# Minibinder design against a ChsH2 OB-fold domain protein

The binder covers a mostly β-strand surface of a bacterial ChsH2 C-terminal OB-fold domain-containing protein. The site takes in a strand near the target's N-terminus, a largely nonpolar sheet face and an adjoining loop.

Target sequence: MSIQANYLGMPLSIDELDQENLAYFAHCARHDFQLQKCDDCGLLRYPPTTGCPWCASPRATWTPVEGRGEVHSYVEVHHAIQPAFKAHTPYMVLLVDLDTQKGQPSETEALRVVGNLTTPDGALAPPDLVRQIGIGTRVRMVFSDVADALSLPQWTIDGAALQPTRPWRYPQE

Starting binder, a 74-residue helical design: GHGLDDEDLEDFDMFMESMMKNMPPGPDKGKDRKKELKKLMKELRDMFKNYYEHDPSNMYFMFFRMAQMLAQFR

Structure prediction before any mutation:
Amino acid sequence: MSIQANYLGMPLSIDELDQENLAYFAHCARHDFQLQKCDDCGLLRYPPTTGCPWCASPRATWTPVEGRGEVHSYVEVHHAIQPAFKAHTPYMVLLVDLDTQKGQPSETEALRVVGNLTTPDGALAPPDLVRQIGIGTRVRMVFSDVADALSLPQWTIDGAALQPTRPWRYPQE
Amino acid sequence: GHGLDDEDLEDFDMFMESMMKNMPPGPDKGKDRKKELKKLMKELRDMFKNYYEHDPSNMYFMFFRMAQMLAQFR
């Protein structure tokens, strides 16, 4: 059964044949962040897949993971394609390196999870929050509830974390 | 409604240009990187057209996938 939702006036769906994504988002709908952990090599992975990208094992266990990390990179979007987002520019797309499994299997690797920047309650971040984001900003996962069966994992500034004094930002213009 | 038109493609191109301007520069710079980025942009444009024609309700997730692909580009 596919999942259907509407977010800010934009239709969303998850394909009924995409069983790994359906499982991932079933956990998200309960505000539970889980990733597949390979039963053979023990590595966590994102995005969901049918086999382990490291050892090819078809066996994995859904494992709770702390949704905390730091901004690896960001995109500040000033020109939105989708009409629903045109009223919310600029908005942020964040790529976040999780604290969990950082530097594994090698020093340069991390679980890297995408999401929008939001307020703590899951609403798209206003410009004041957008301007605070830089490389290394500490963030925590929250969920935007968009349907009974669909909640989107998103990132908000981690108010309890020690933040870098001046996180690096890309030159504007 | 109608299918994909030139205005939609112009909006996509502007969106991609905005994303590219706000991405971190890779550790290497040069003409080879610029040509590889141009190739990546063409692939993303083809991916946009495919989703628009066959799976328009997945556009939100498609844009996240595009952001990930751009951020991994070096």

Every structure here is a model, and every gain, loss or tie is a computed estimate rather than a measurement. Each variant is made from the best design so far, called the parent sequence, and compared with it. Swaps always refer to binder residues.

## Helix 3 and the sheet face

The A71L variant is predicted to bind the target better than the parent sequence. In binder helix 3, A71 only grazes target L95, whereas leucine rests against S73, Y74, V75 and L95. The larger nonpolar side chain probably fills space that alanine leaves empty, although binder Y60 loses its hydrogen bonds in this model. A71L is carried forward.

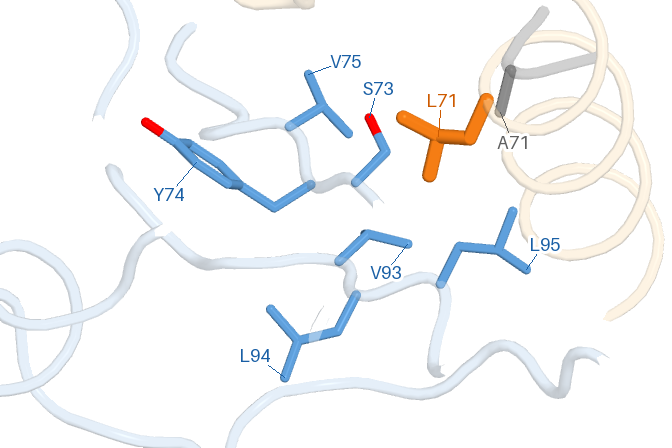
A71L beside target S73, Y74, V75 and L95, with the old side chain in gray, the new one in orange and target residues in blue. Each close-up shows one of several predicted models, with close polar atoms joined by dashes; the text follows the consensus of the predictions, so the two can differ.

Under F15T, S57F and Q68Y together, the modelled interface becomes weaker. T15 keeps target I81 and hydrogen-bonds to the H79 backbone, but offers less nonpolar surface than phenylalanine. F57, like the serine in this parent, only brushes target P11, L12 and S13. Y68 keeps target Y46 and trades V114 for L95. No single swap can be blamed, and all are dropped.

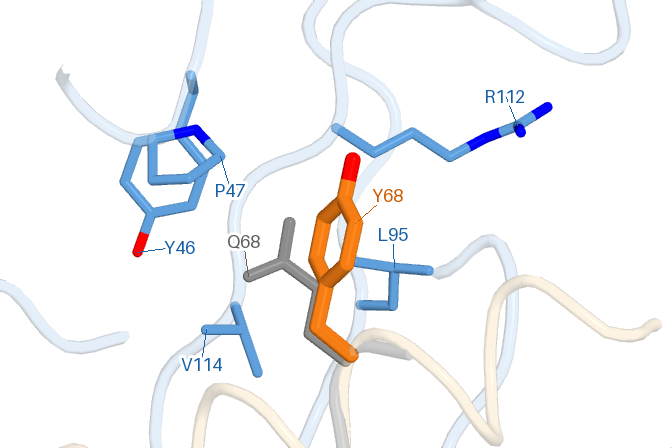
Q68Y with target Y46, L95, R112 and V114.

## Helix 1 and the target's V75–I81 stretch

The binder with F15Y and P24E underperforms the parent sequence in the prediction. The ring at 15 stays on target I81 but shifts from H79 to V77. In the loop after helix 1, P24 lies against target Y170, which glutamate hardly reaches. Losing proline's rigidity and ring contact may matter, but the swaps are not separated, and neither is kept.

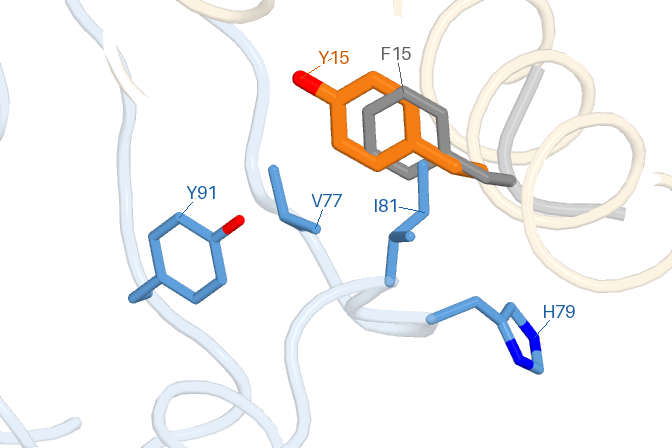
F15Y with target V77, H79 and I81.

If the binder takes on D11P, its engagement with the target is expected to be impaired. D11 hydrogen-bonds to target H79, while proline merely skims H79 and I81. Proline has no polar side chain to make that bond and can also distort a helix, either of which could explain the loss. D11 stays.

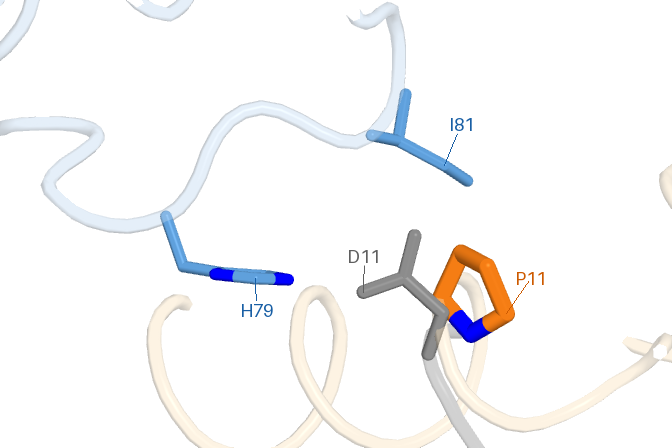
D11P with target H79 and I81.

For the M19F variant, predicted affinity stays about level with the parent sequence. Methionine and phenylalanine both sit against target V75, so the ring finds no additional partner. Nearby, binder M23 loses V75, while D11 gains a salt bridge to target K86. M19F is not adopted.

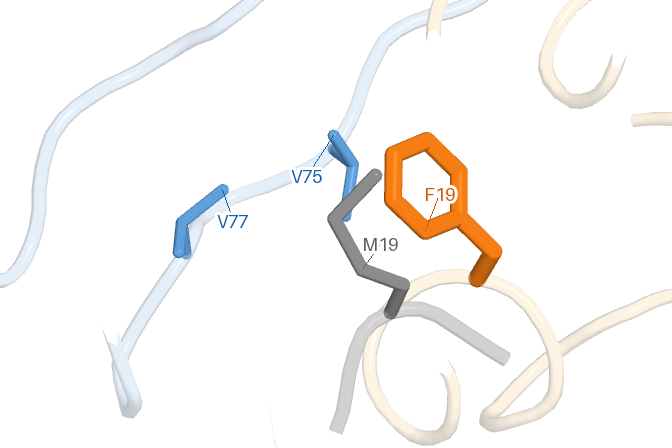
M19F with target V75 and V77.

## Along helix 3

The variant with N58Q and Q68M outperforms the parent sequence in computed binding. N58 hydrogen-bonds to target S13, and the longer glutamine also reaches that residue's backbone. M68 retains target Y46 and V114, a greasy spot that plausibly suits methionine better than an amide. Elsewhere, binder N22 gains the target's Y74 backbone and Y170, and D11 exchanges H79 for K86. The credit cannot be divided, and both swaps are carried forward.

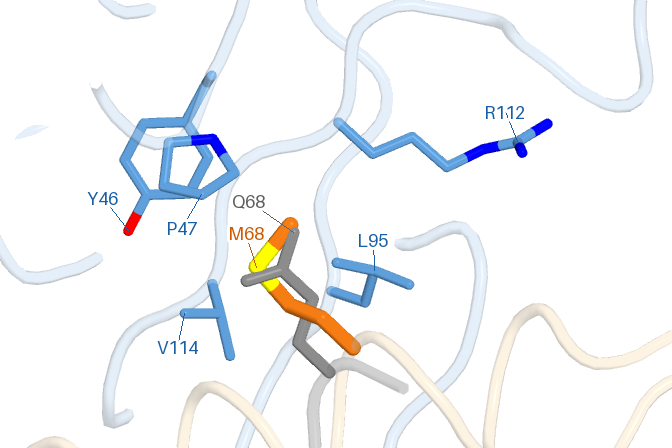
Q68M with target Y46, L95, R112 and V114.

With F12Y, F61M and L71A, the predicted interface becomes much weaker. Y12 meets target I81 as phenylalanine does. F61 spans target I14, F25 and L152, but methionine keeps only F25. Alanine at 71 gives up S73 and V75 and scarcely meets L95, undoing the earlier gain. Thinner packing at these two helix 3 sites is the likely cause, and the set is rejected.

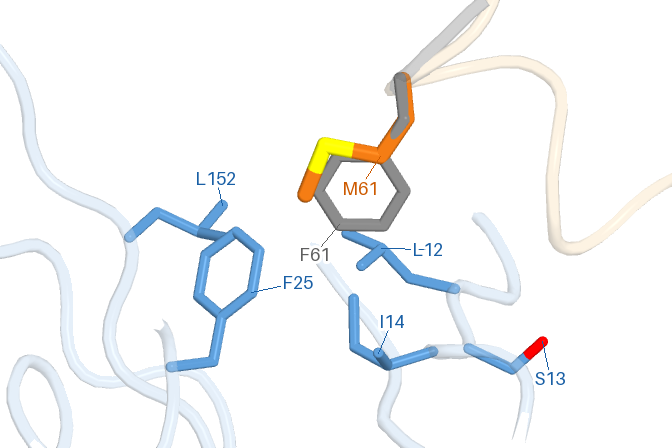
F61M with target L12, I14, F25 and L152.

The binder with M14E, K21Q and F64E roughly matches the parent sequence in predicted binding. E14 loosens methionine's contact with target H79, and position 21 stays at the fringe. F64 covers target V93, V114, G115 and N116, whereas glutamate keeps just V114. The contacts do not explain why a charge on this nonpolar patch is tolerated. The parent is retained.

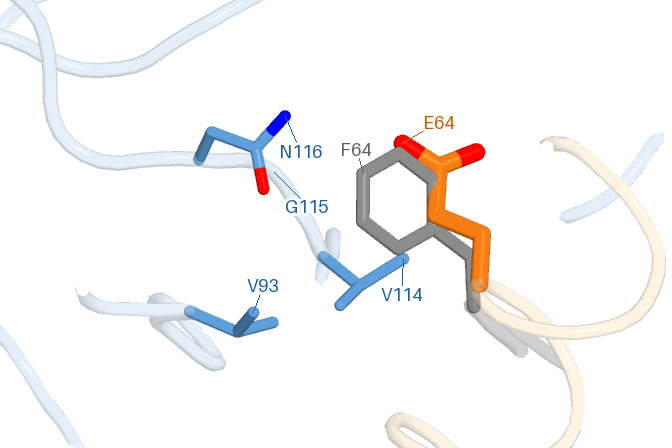
F64E with target V93, V114, G115 and N116.

## Helix 1 at the I81 loop

If the binder takes on F12L, its modelled engagement is impaired. Both side chains lean on target I81, so the contacts alone do not account for the drop. A broad ring may cover the isoleucine better than leucine can. F12 stays.

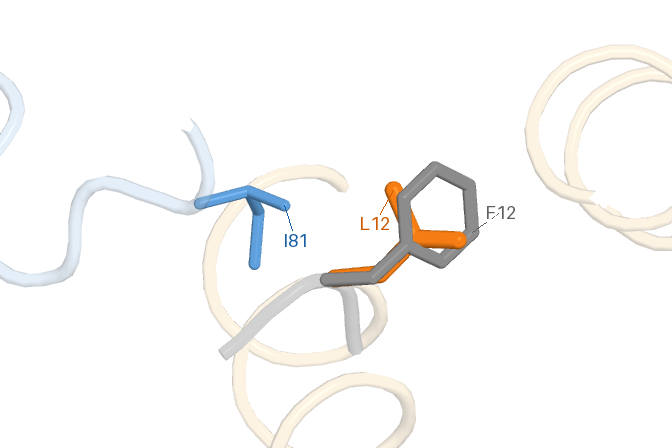
F12L with target I81.

For the D11Q variant, predicted affinity falls. In this parent, D11 touches target I81 and forms a salt bridge with K86. Neutral glutamine hydrogen-bonds to H79 instead, and binder N22 loses its hold on target Y74 and Y170. The missing charge pair may contribute, and the swap is discarded.

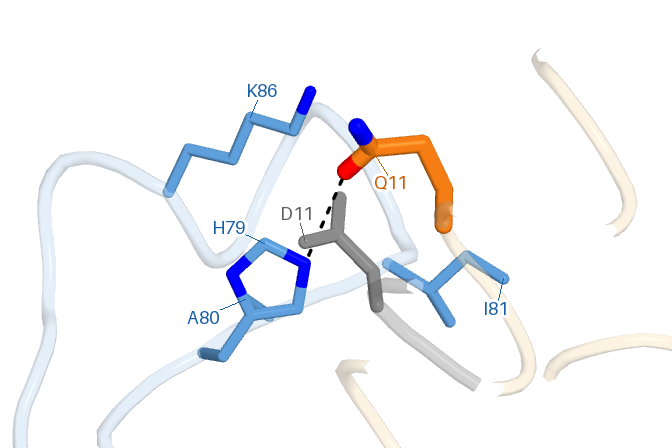
D11Q with target H79, I81 and K86.

## The aromatic residues and start of helix 3

The F61V variant's predicted binding falls far below that of the parent sequence. F61 nestles among target I14, F25 and L152. With valine the model finds no reliable placement for the binder, so new contacts cannot be described. Valine is probably too short for this pocket, and its β-branching is also less suited to a helix. F61 stays.

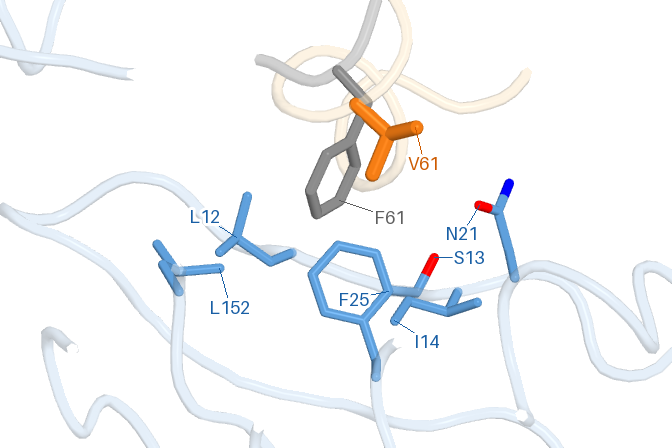
F61V with target L12, I14, F25 and L152.

Under E17G and F64L, the modelled interface is neither clearly stronger nor weaker. Position 17 has no consistent target partner before or after. L64 holds target V114 but lets go of V93, G115 and N116. Together with the F64E variant, this suggests that the ring's wider footprint is dispensable, though both results involve other swaps. Neither swap is kept.

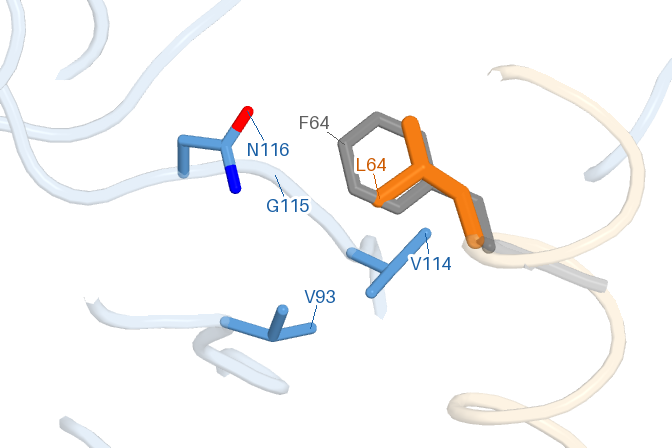
F64L with target V93, V114, G115 and N116.

The binder with S57Q and F63K is predicted to underperform the parent sequence by a wide margin. S57 sits against target P11, L12 and S13, bonding to S13 both backbone to backbone and through a side chain. F63 rests on target I81. The variant has no trustworthy modelled position. Glutamine might crowd the close backbone approach, or lysine might be a poor partner for isoleucine. Both are dropped.

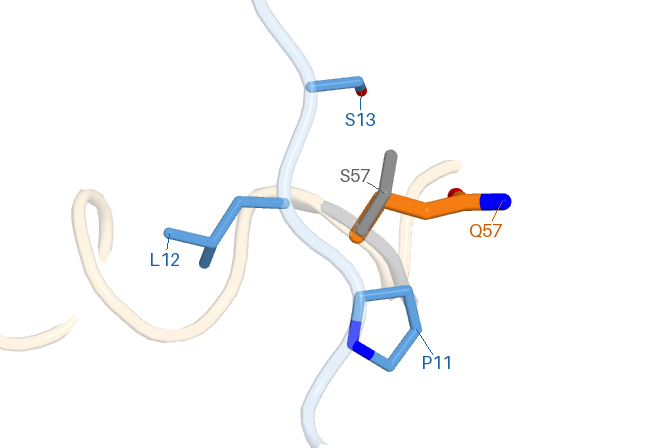
S57Q with target P11, L12 and S13.

## Helix 1 and the N-terminal strand of the target

If the binder takes on M19L, its engagement is expected to be enhanced. Leucine lies on target V75 just as methionine does, and binder L71 loses its contact with that valine, so the contacts do not explain the gain. A compact, less flexible aliphatic side chain may simply fit better. M19L is carried forward.

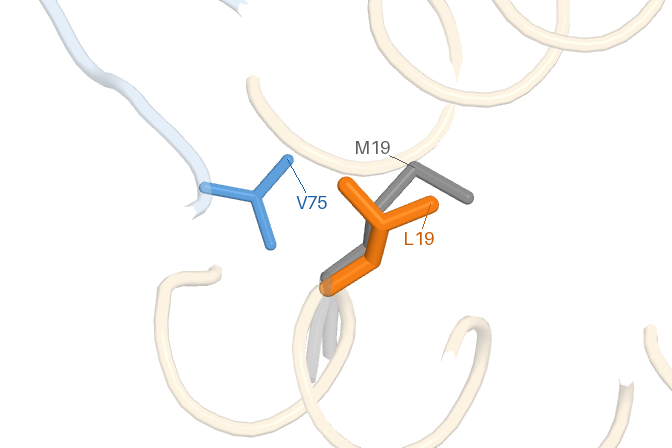
M19L with target V75.

For the variant with F15Y, N50Y and S57G, predicted affinity rises. Y15 keeps target V77 and releases I81, while position 50 in helix 2 makes no lasting target contact in either form. G57 gives up serine's other contacts but preserves the backbone hydrogen bond to target S13, suggesting that this bond matters more than the hydroxyl. F15Y also appears in the earlier losing pair with P24E, and no swap here is isolated. All three are carried forward.

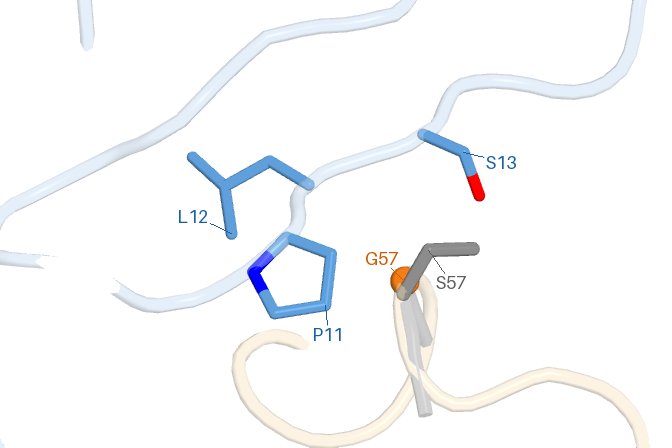
S57G with target P11, L12 and S13.

The variant with D11E and F61A binds far worse than the parent sequence in the prediction. The parent has D11 on target I81 and K86, and F61 on F25 and L152, while the variant cannot be placed with any certainty. Glutamate conserves the charge, but alanine removes the ring. Since F61V alone produces a similar collapse, F61A is the likelier cause. Neither is kept.

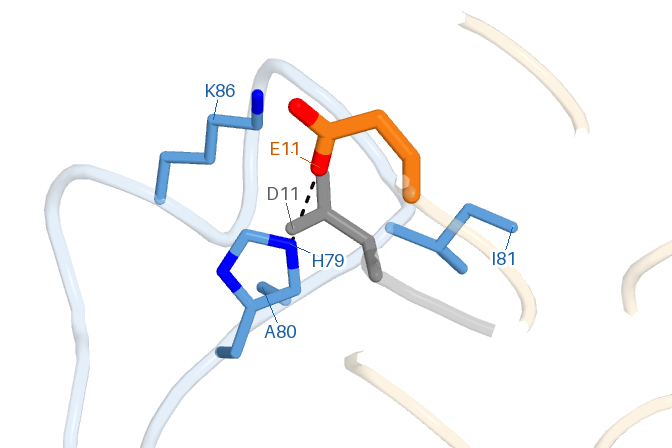
D11E with target H79, I81 and K86.

## The C-terminal end of helix 1

Under N22H, the computed interface becomes much weaker. N22 hydrogen-bonds to the backbone of target Y74 and lies against Y170. Histidine instead meets target E76 and H78, and binder Q72 loses its hydrogen bond to target R112. The bulkier ring apparently cannot reproduce the amide's fit at the strand edge. N22 stays.

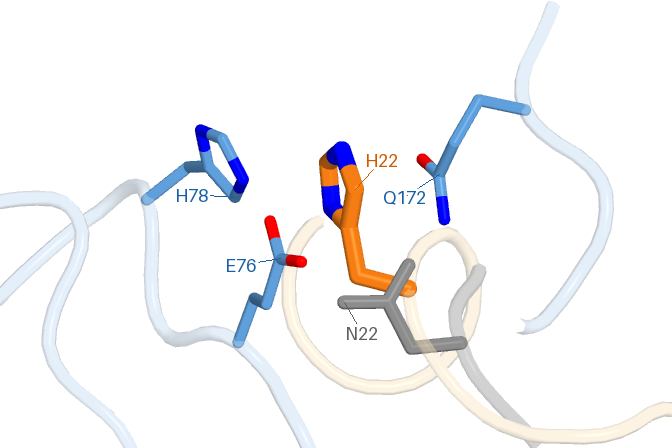
N22H with target E76, H78 and Q172, the old binder laid onto the new pose.

The binder with L19Y underperforms the parent sequence in predicted binding. Tyrosine still contacts target V75, but binder N22 loses its bond to the target's Y74 backbone, and binder Y60 its bond to N116. The larger side chain may nudge the binder out of position. As with M19F, a ring offers no advantage here, and L19 stays.

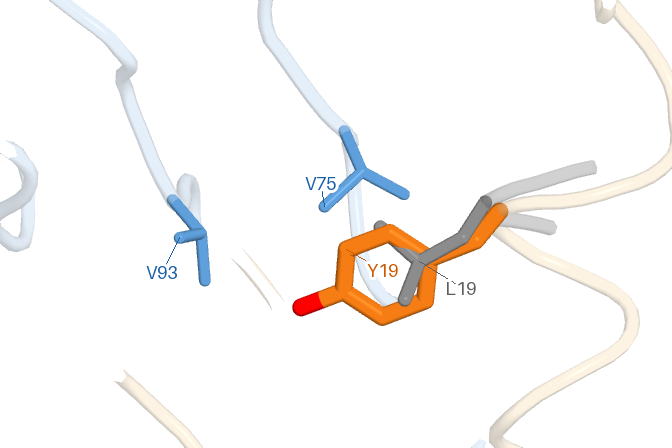
L19Y with target V75 and V93.

## The resulting design

The best design overall carries F15Y, M19L, N50Y, S57G, N58Q, Q68M and A71L. It is predicted to bind far better than the starting binder, and its interface is modelled with confidence.

Final sequence: GHGLDDEDLEDFDMYMESLMKNMPPGPDKGKDRKKELKKLMKELRDMFKYYYEHDPGQMYFMFFRMAMMLLQFR

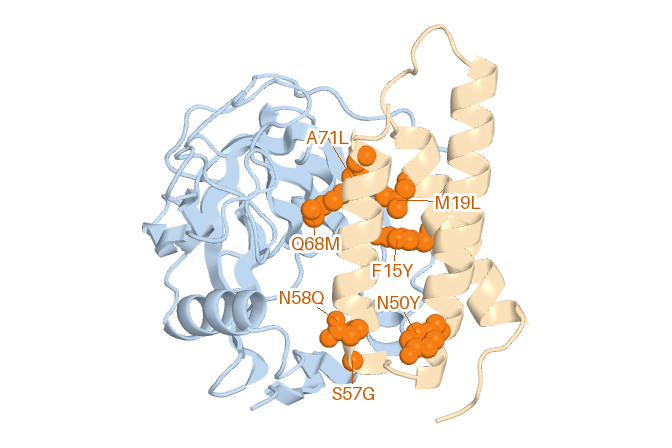
The whole final complex, with the target in pale blue, the binder in pale orange and side chains that differ from the start as orange spheres.

## What the predictions favor for this target

On helix 3, the predictions favor phenylalanine at 61 against target F25 and L152, and leucine at 71 against S73, Y74 and L95. Binder Y60 contacts target Y7, M10, L12, F85 and L152 and hydrogen-bonds to N116 and Q154, but it is never varied. The best design meets target S13 with the backbone of G57 and with Q58, and covers Y46 and V114 with M68, though each of these arrives with other swaps. Position 64 appears tolerant despite its broad contact.

On helix 1, the models prefer aspartate at 11 near target K86, phenylalanine at 12 on I81, leucine at 19 on V75 and asparagine at 22 beside the Y74 backbone. Position 15 is aromatic in every improved design.

The predictions argue against shrinking binder positions 61 or 71, placing proline or glutamine at 11, leucine at 12, tyrosine at 19 or histidine at 22. Larger side chains at 57 and lysine at 63 are also suspect, although they appear only in combinations.